A nanobody against a GST-like protein

A cysteine sits near the end of a helix in the target, a GST-like protein from Alphaproteobacteria. Around it lie a glycine-containing loop, a short strand and a second helix bearing charged side chains. All structures and binding effects here are computed predictions rather than experimental measurements.

Target sequence: MIELYTWKTANCQKVNIALCEIGLPFRVHPIDLTRGEQKSADHLARNPNGKVPVVTDTETGITLFESGAILLYLANKARCLMPEGDAQKWRAIQWIFWQMAGLGPNAAQVIHFSNAPDGGEEALTRFRGELERLFGVLERELTGKSYLVEDYSMADISIWPWVSRFRRVGLELYDYPEIKRWYLAIADRPGVVDGVRLLQPEAEIAKP

Starting nanobody: EVQLVESGGGLVQAGGSLRLSCVASGITLSNAIMAWYRQPPGNERDWVATINRERTYYADSVKGRFTVSRDNAKNTLYLQMNSLEPEDTATYYCWDQVRLIWGQGTLVTVSS

Folding the sequences together gives this model.
């Protein structure tokens, strides 16, 4: 049994979507970030970093945090959503790390400094500039491809929830036609709709 | 409103078979991740089986004896239970794994 400790964040949506795409048996444990539940003693015992998502696999006794590590674990357990060939597997892994180290953190800083009451304009300019560069990298990579690494994989699932925040980061997908095509194709997947609506049954996917 | 209604429970002798049904309304089962759980008397609900599209998963205690399936035309989930044992005595629940919705349950009693 997969015990999923999750919320509504982009990083949680990676794992929510992955589980809904795979259909492994799972139980949902909401960790309400608005109530600080990620800082509870029980949650800190599962994740010393005090964040979400977290997964416990009761079959293996393994508890994991870091959304990218969780995606790799689930793909290995279910034997799907990762390429089988070594070269393509490592390309999918590099895109997951690219998202976790670059895309996600820069998008989060843009959102943060966009809401800063007392300035942060230099910081916002820096992070938005890097975020635009990263969207350009993604745009070029998707040219002539349906998905990042041949077939739909955890690489796409890692990136898509952060791209879905395009309005919150002040970007327009019409400036990135390959990203827009890829985004809309993934948005139509039943597992993606279900994953987005986990804990949010009326949620709508943003339309570019 | 989503509703799940189980039926087909009853009394059966050890070694017997039983087929449970779960009729869904308010959702289309072909796109749903559906599961069976059971609650033995005085115990917690235990996971039994899950079905997602073409994939099925089973608890170790029921592998090879139980089969989960669905009929999309009837919007109905099934649990075929063979080689029943007294330890299979429980109330069986249908579960929508994403919407977090339980059925009312159906009692299965396996006599020795």

Numbering runs sequentially along each chain, without an antibody scheme. Every edit is to the binder, and each design is compared with the baseline, the best design so far.

What does L100→T do to binding? It is predicted to impair it. In CDR3, L100 rests against V28 on the target's strand, and with threonine the binder has no reliable placement. A shorter, more polar side chain probably covers that valine poorly.

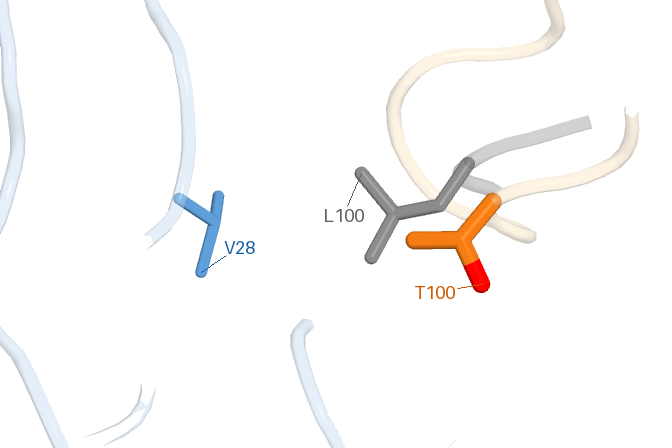
L100→T beside target V28, with the old side chain gray, the new one orange and target residues blue. Each close-up shows one of several predicted models, with close polar atoms joined by dashes; the discussion ignores those that don't recur across predictions.

Would the N52→D/R53→K design lose grip on the target? Yes, its predicted grip loosens greatly. In CDR2, N52 lies against target G23, while R53 only grazes target C20, E21, P190 and G191. The pose becomes uncertain. An added negative charge near target E21 could be responsible, but neither edit is tested alone.

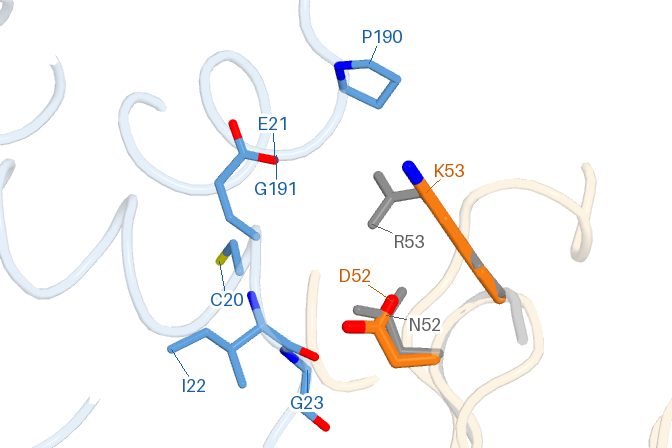
N52→D/R53→K overlaid on the baseline pose, near target C20, E21, G23 and P190.

Is the effect of I33→L/R55→K on affinity positive, negative or null? Roughly null, by prediction. Leucine in CDR1 meets target C20 as isoleucine does, and lysine in CDR2 keeps only one of arginine's faint contacts, with target I22. Backbone hydrogen bonds rearrange elsewhere without net benefit, so the starting design remains the baseline.

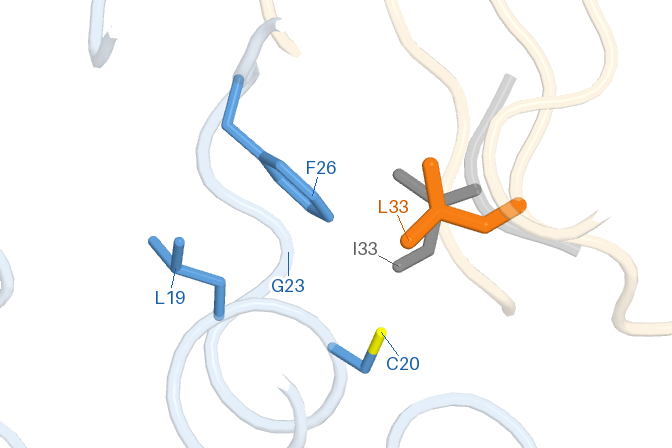
I33→L beside target L19, C20, G23 and F26.

Is binding gained or reduced with Y57→W/L100→V? It is sharply reduced in the model. Y57 in CDR2 lies along target G23, L24 and P25, and L100 covers target V28. With a larger ring at one site and a shorter chain at the other, no dependable pose emerges. Either edit could be the cause.

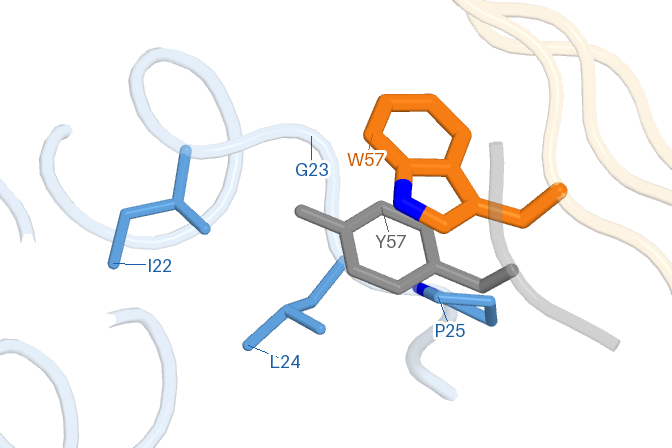
Y57→W beside target G23, L24 and P25.

Does V98→Y make the binder less effective? Yes, it is predicted to bind far less well. V98 in CDR3 sits against D194 on the target's second helix. Tyrosine leaves the complex poorly defined, suggesting too little room for an aromatic ring.

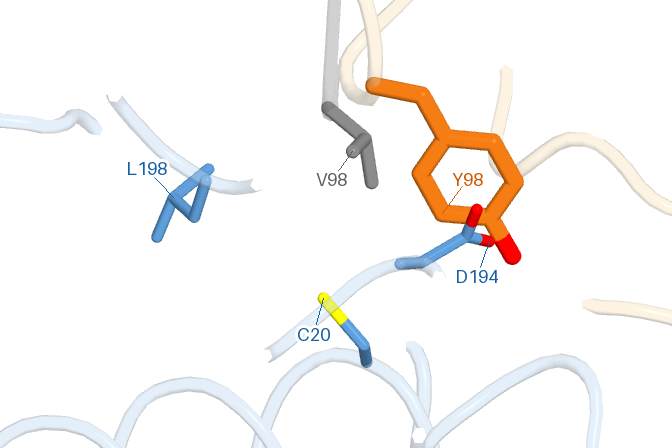
V98→Y overlaid on the baseline pose, near target C20, D194 and L198.

How does Y57→H affect binding? It enhances predicted binding. Histidine keeps tyrosine's contacts with target G23, L24 and P25 and adds a hydrogen bond to the G23 backbone. The compact polar ring seems suited to this loop's exposed backbone. Binder R53 and R55 also gain backbone partners at target C20 and I22, and binder V98 reaches target R197, although binder Q97 loses its bond to target L24. This design becomes the baseline.

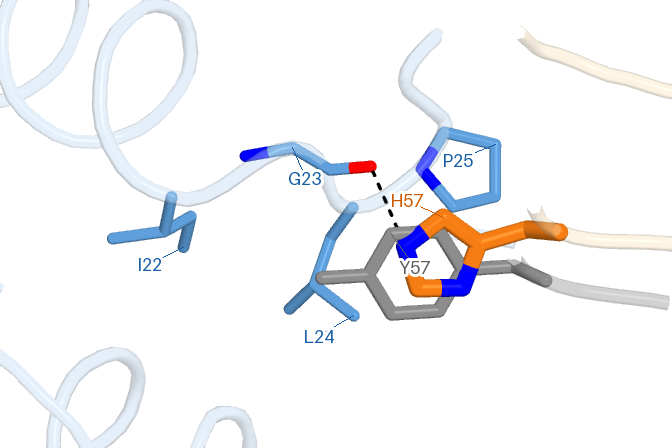
Y57→H beside target I22, G23, L24 and P25.

Would A32→R cost the binder its grip? Yes, the modelled grip loosens considerably. A32 in CDR1 has no lasting contact with the target, and arginine leaves the binder without a trustworthy pose. The contacts do not explain why.

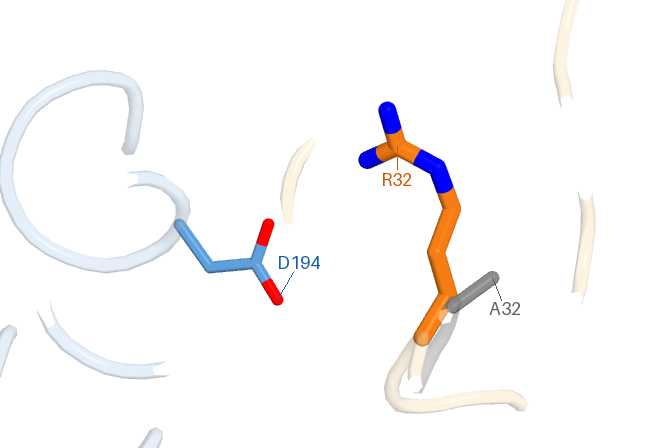
A32→R near target D194.

Is the effect of T50→P/V98→F on affinity positive, negative or null? Strongly negative, as computed. T50 in CDR2 only brushes target P25, while V98 nestles against target D194 and R197. No clear pose survives. Proline may distort the backbone and phenylalanine may crowd the helix, but their effects cannot be separated.

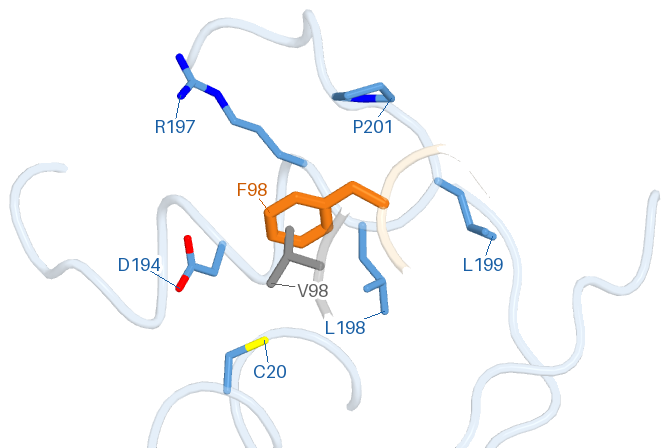
V98→F near target D194, R197 and L198.

Is binding gained or reduced with I33→L alone? The prediction is a large gain. Leucine still lies against target C20, but the surroundings shift: binder N31, Y37 and T50 now meet target P190, M1 and G23, respectively, while binder W47, N52 and R53 each lose a contact. Leucine's different branching may let the binder seat better. Its earlier neutral showing came with K55 and Y57, so context appears to matter. L33 joins H57 in the baseline.

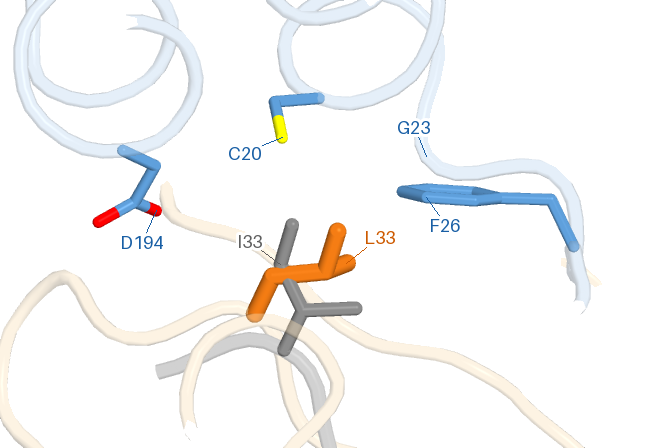
I33→L beside target C20, G23, F26 and D194.

Does A32→R/R53→Y make the binder less effective? No, it is predicted to be much more effective. Where alanine had no steady partner, R32 forms a salt bridge with target D194, despite the nearby positive charge of target R197. Y53 keeps arginine's contact with target P190, leans on target E21 and hydrogen-bonds to both E21 and target R189. The binder's L33 backbone also bonds to target D194. Since R32 fared badly before, it may depend on Y53, L33 or both. Both edits enter the baseline.

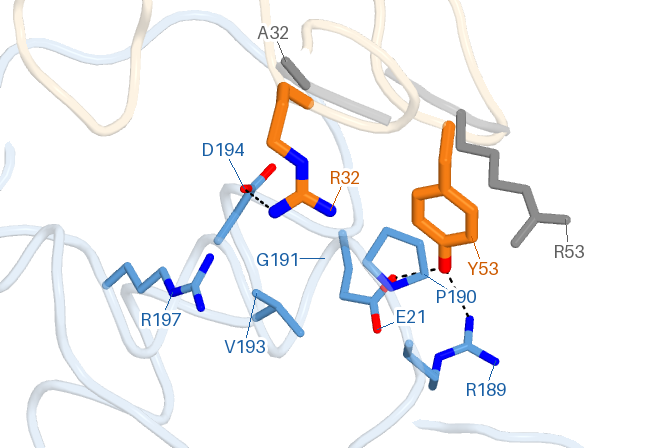
A32→R/R53→Y among target E21, R189, P190, D194 and R197.

What does N52→F do to binding? It severely impairs modelled binding. In this baseline, N52 hydrogen-bonds to the backbone of target C20 and E21. Phenylalanine's bulky ring cannot make those bonds, which may be why the pose becomes unreliable.

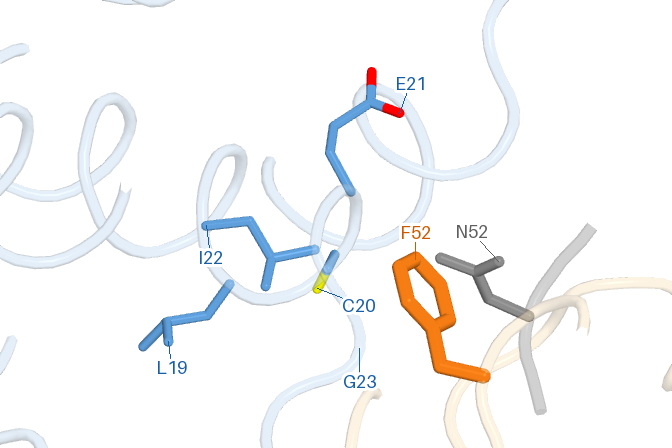
N52→F beside target C20, E21 and G23.

Would the L33→Q design lose grip? Yes, its grip is expected to loosen. Glutamine retains the contact with target G23 and the backbone bond to target D194, and adds a bond to the target's L24 backbone. However, it leaves target C20, and binder R32 loses its salt bridge. The extra hydrogen bond apparently cannot replace nonpolar cover over the cysteine.

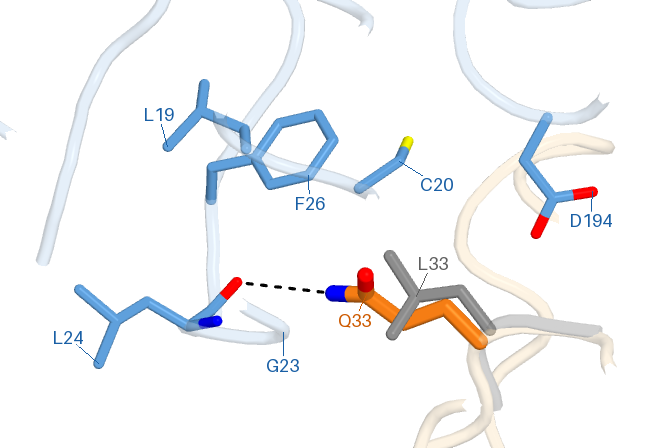
L33→Q beside target C20, G23, L24 and D194.

Is the effect of N52→E on affinity positive, negative or null? The computed effect is heavily negative. Asparagine's bonds to the backbone of target C20 and E21 give way to an uncertain pose. Glutamate is longer, cannot donate to backbone carbonyls and brings negative charge near E21, all plausible drawbacks.

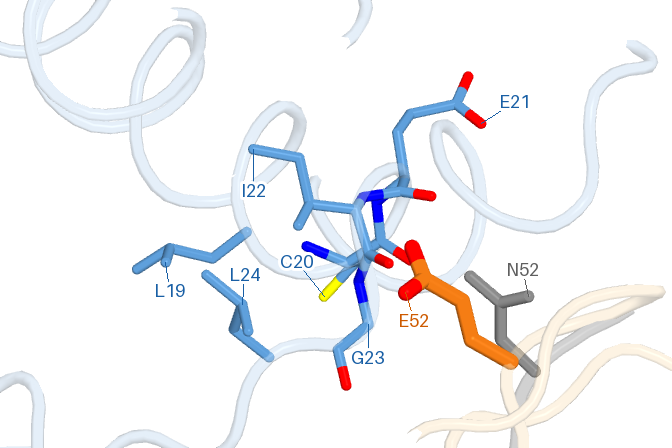
N52→E overlaid on the baseline pose, near target C20, E21 and G23.

Is binding gained or reduced with R32→L? Neither; predicted binding is about the same. Leucine barely reaches target D194, giving up the salt bridge but also the like charge beside target R197. Those changes may offset each other, and the bridge seems dispensable. The baseline keeps R32.

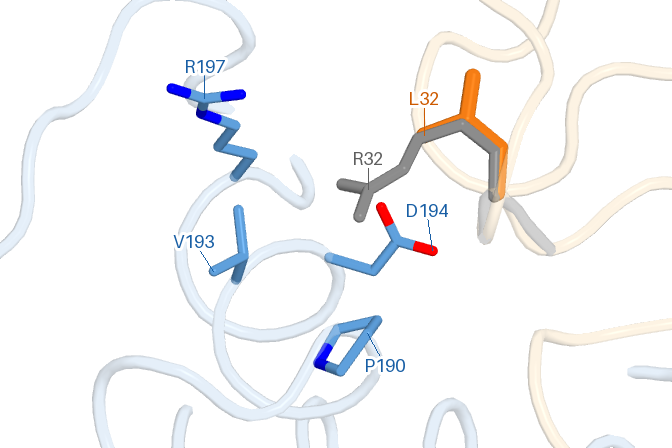
R32→L near target P190, D194 and R197.

Does L33→T/R55→K make the binder less effective? Yes, far less effective in the prediction. Threonine adds a hydrogen bond to target D194 but abandons target C20 and G23. Lysine loses arginine's bond to the target's E21 backbone and only skims target C80. Binder R32 also loses its salt bridge. Uncovering the cysteine may hurt again, though either edit could contribute.

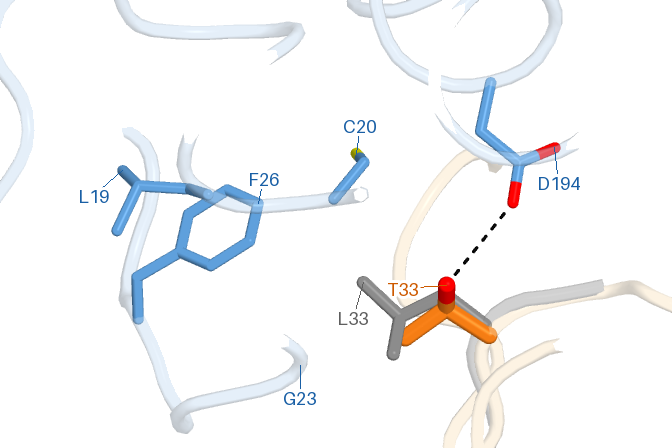
L33→T beside target C20, G23 and D194.

How does E54→N affect binding? It leaves predicted binding essentially unchanged. E54 in CDR2 forms a salt bridge with target R189 but sits close to the like charge of target E21. Asparagine has no steady contact, so attraction and repulsion may disappear together. The baseline keeps E54.

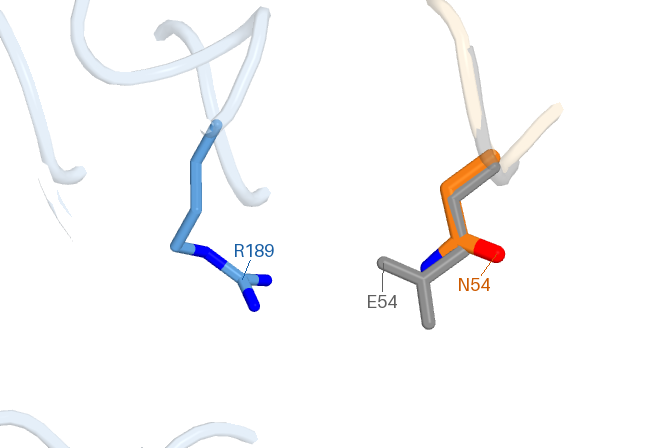
E54→N near target R189.

Would the Y53→H/V98→N design lose grip? Yes, its modelled grip is much weaker. Histidine still meets target P190 but lacks tyrosine's bonds to target E21 and R189. Asparagine only grazes target D194 and R197, where valine fits closely, and binder R32 loses its salt bridge. Both sites give up contacts, so neither edit can be singled out.

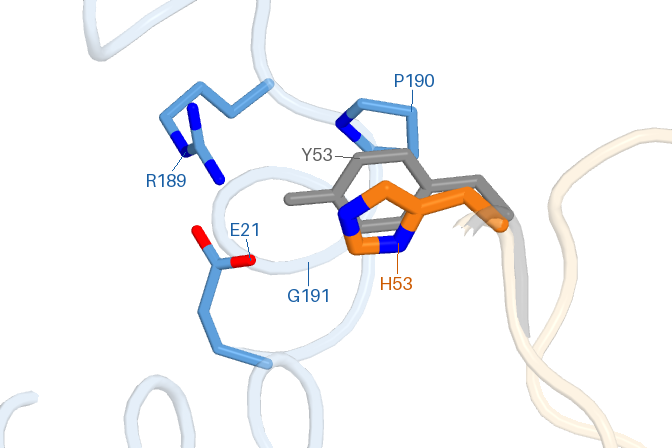
Y53→H near target E21, R189 and P190.

Is the effect of R32→S on affinity positive, negative or null? It is predicted to be strongly negative. Serine loses arginine's hold on target D194. Binder N31 also leaves target P190, and binder L33 and N52 lose bonds to target D194 and C20, respectively. New contacts from binder N52 and Y53 do not compensate. Since leucine is tolerated, side-chain bulk may matter more than charge in this baseline.

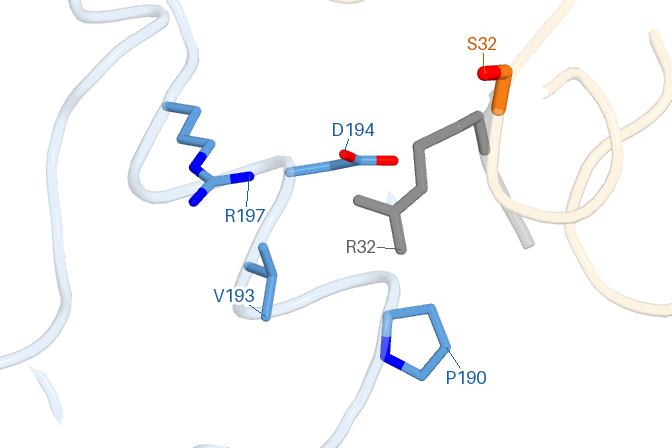
R32→S near target P190, D194 and R197.

The best design overall carries A32→R/I33→L/R53→Y/Y57→H. It is predicted to bind far better than the start, with a confidently modelled interface.

Final nanobody: EVQLVESGGGLVQAGGSLRLSCVASGITLSNRLMAWYRQPPGNERDWVATINYERTHYADSVKGRFTVSRDNAKNTLYLQMNSLEPEDTATYYCWDQVRLIWGQGTLVTVSS

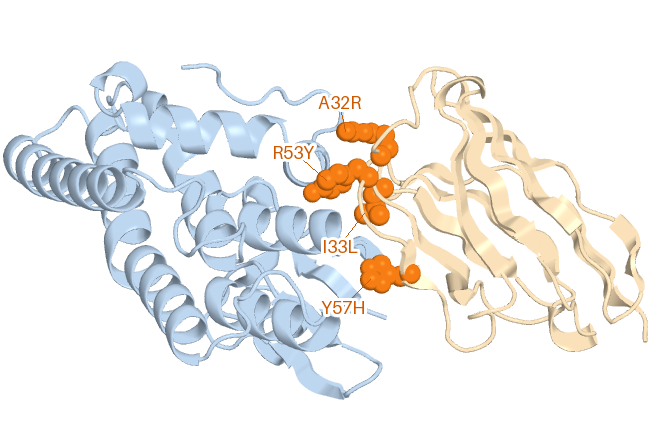
The final complex, with the target pale blue, the binder pale orange and the changed side chains as orange spheres.

What does this target want from a binder? Around the target's C20 and adjoining loop, the predictions favor leucine at binder position 33, a small hydrogen-bond donor such as asparagine at 52 and histidine at 57. They favor tyrosine at 53, spanning target E21, R189 and P190, together with a sizeable side chain at 32, either arginine or leucine. The best design also retains R55 against the target's E21 backbone, compact V98 against target D194 and R197, and L100 over target V28.

The predictions argue against polar replacements at 33, acidic or aromatic residues at 52, aromatic rings at 98, shorter chains at 100 and serine at 32, though some of these appear only in paired edits. Salt bridges from 32 and 54 each seem optional, perhaps because both sit beside a like charge on the target.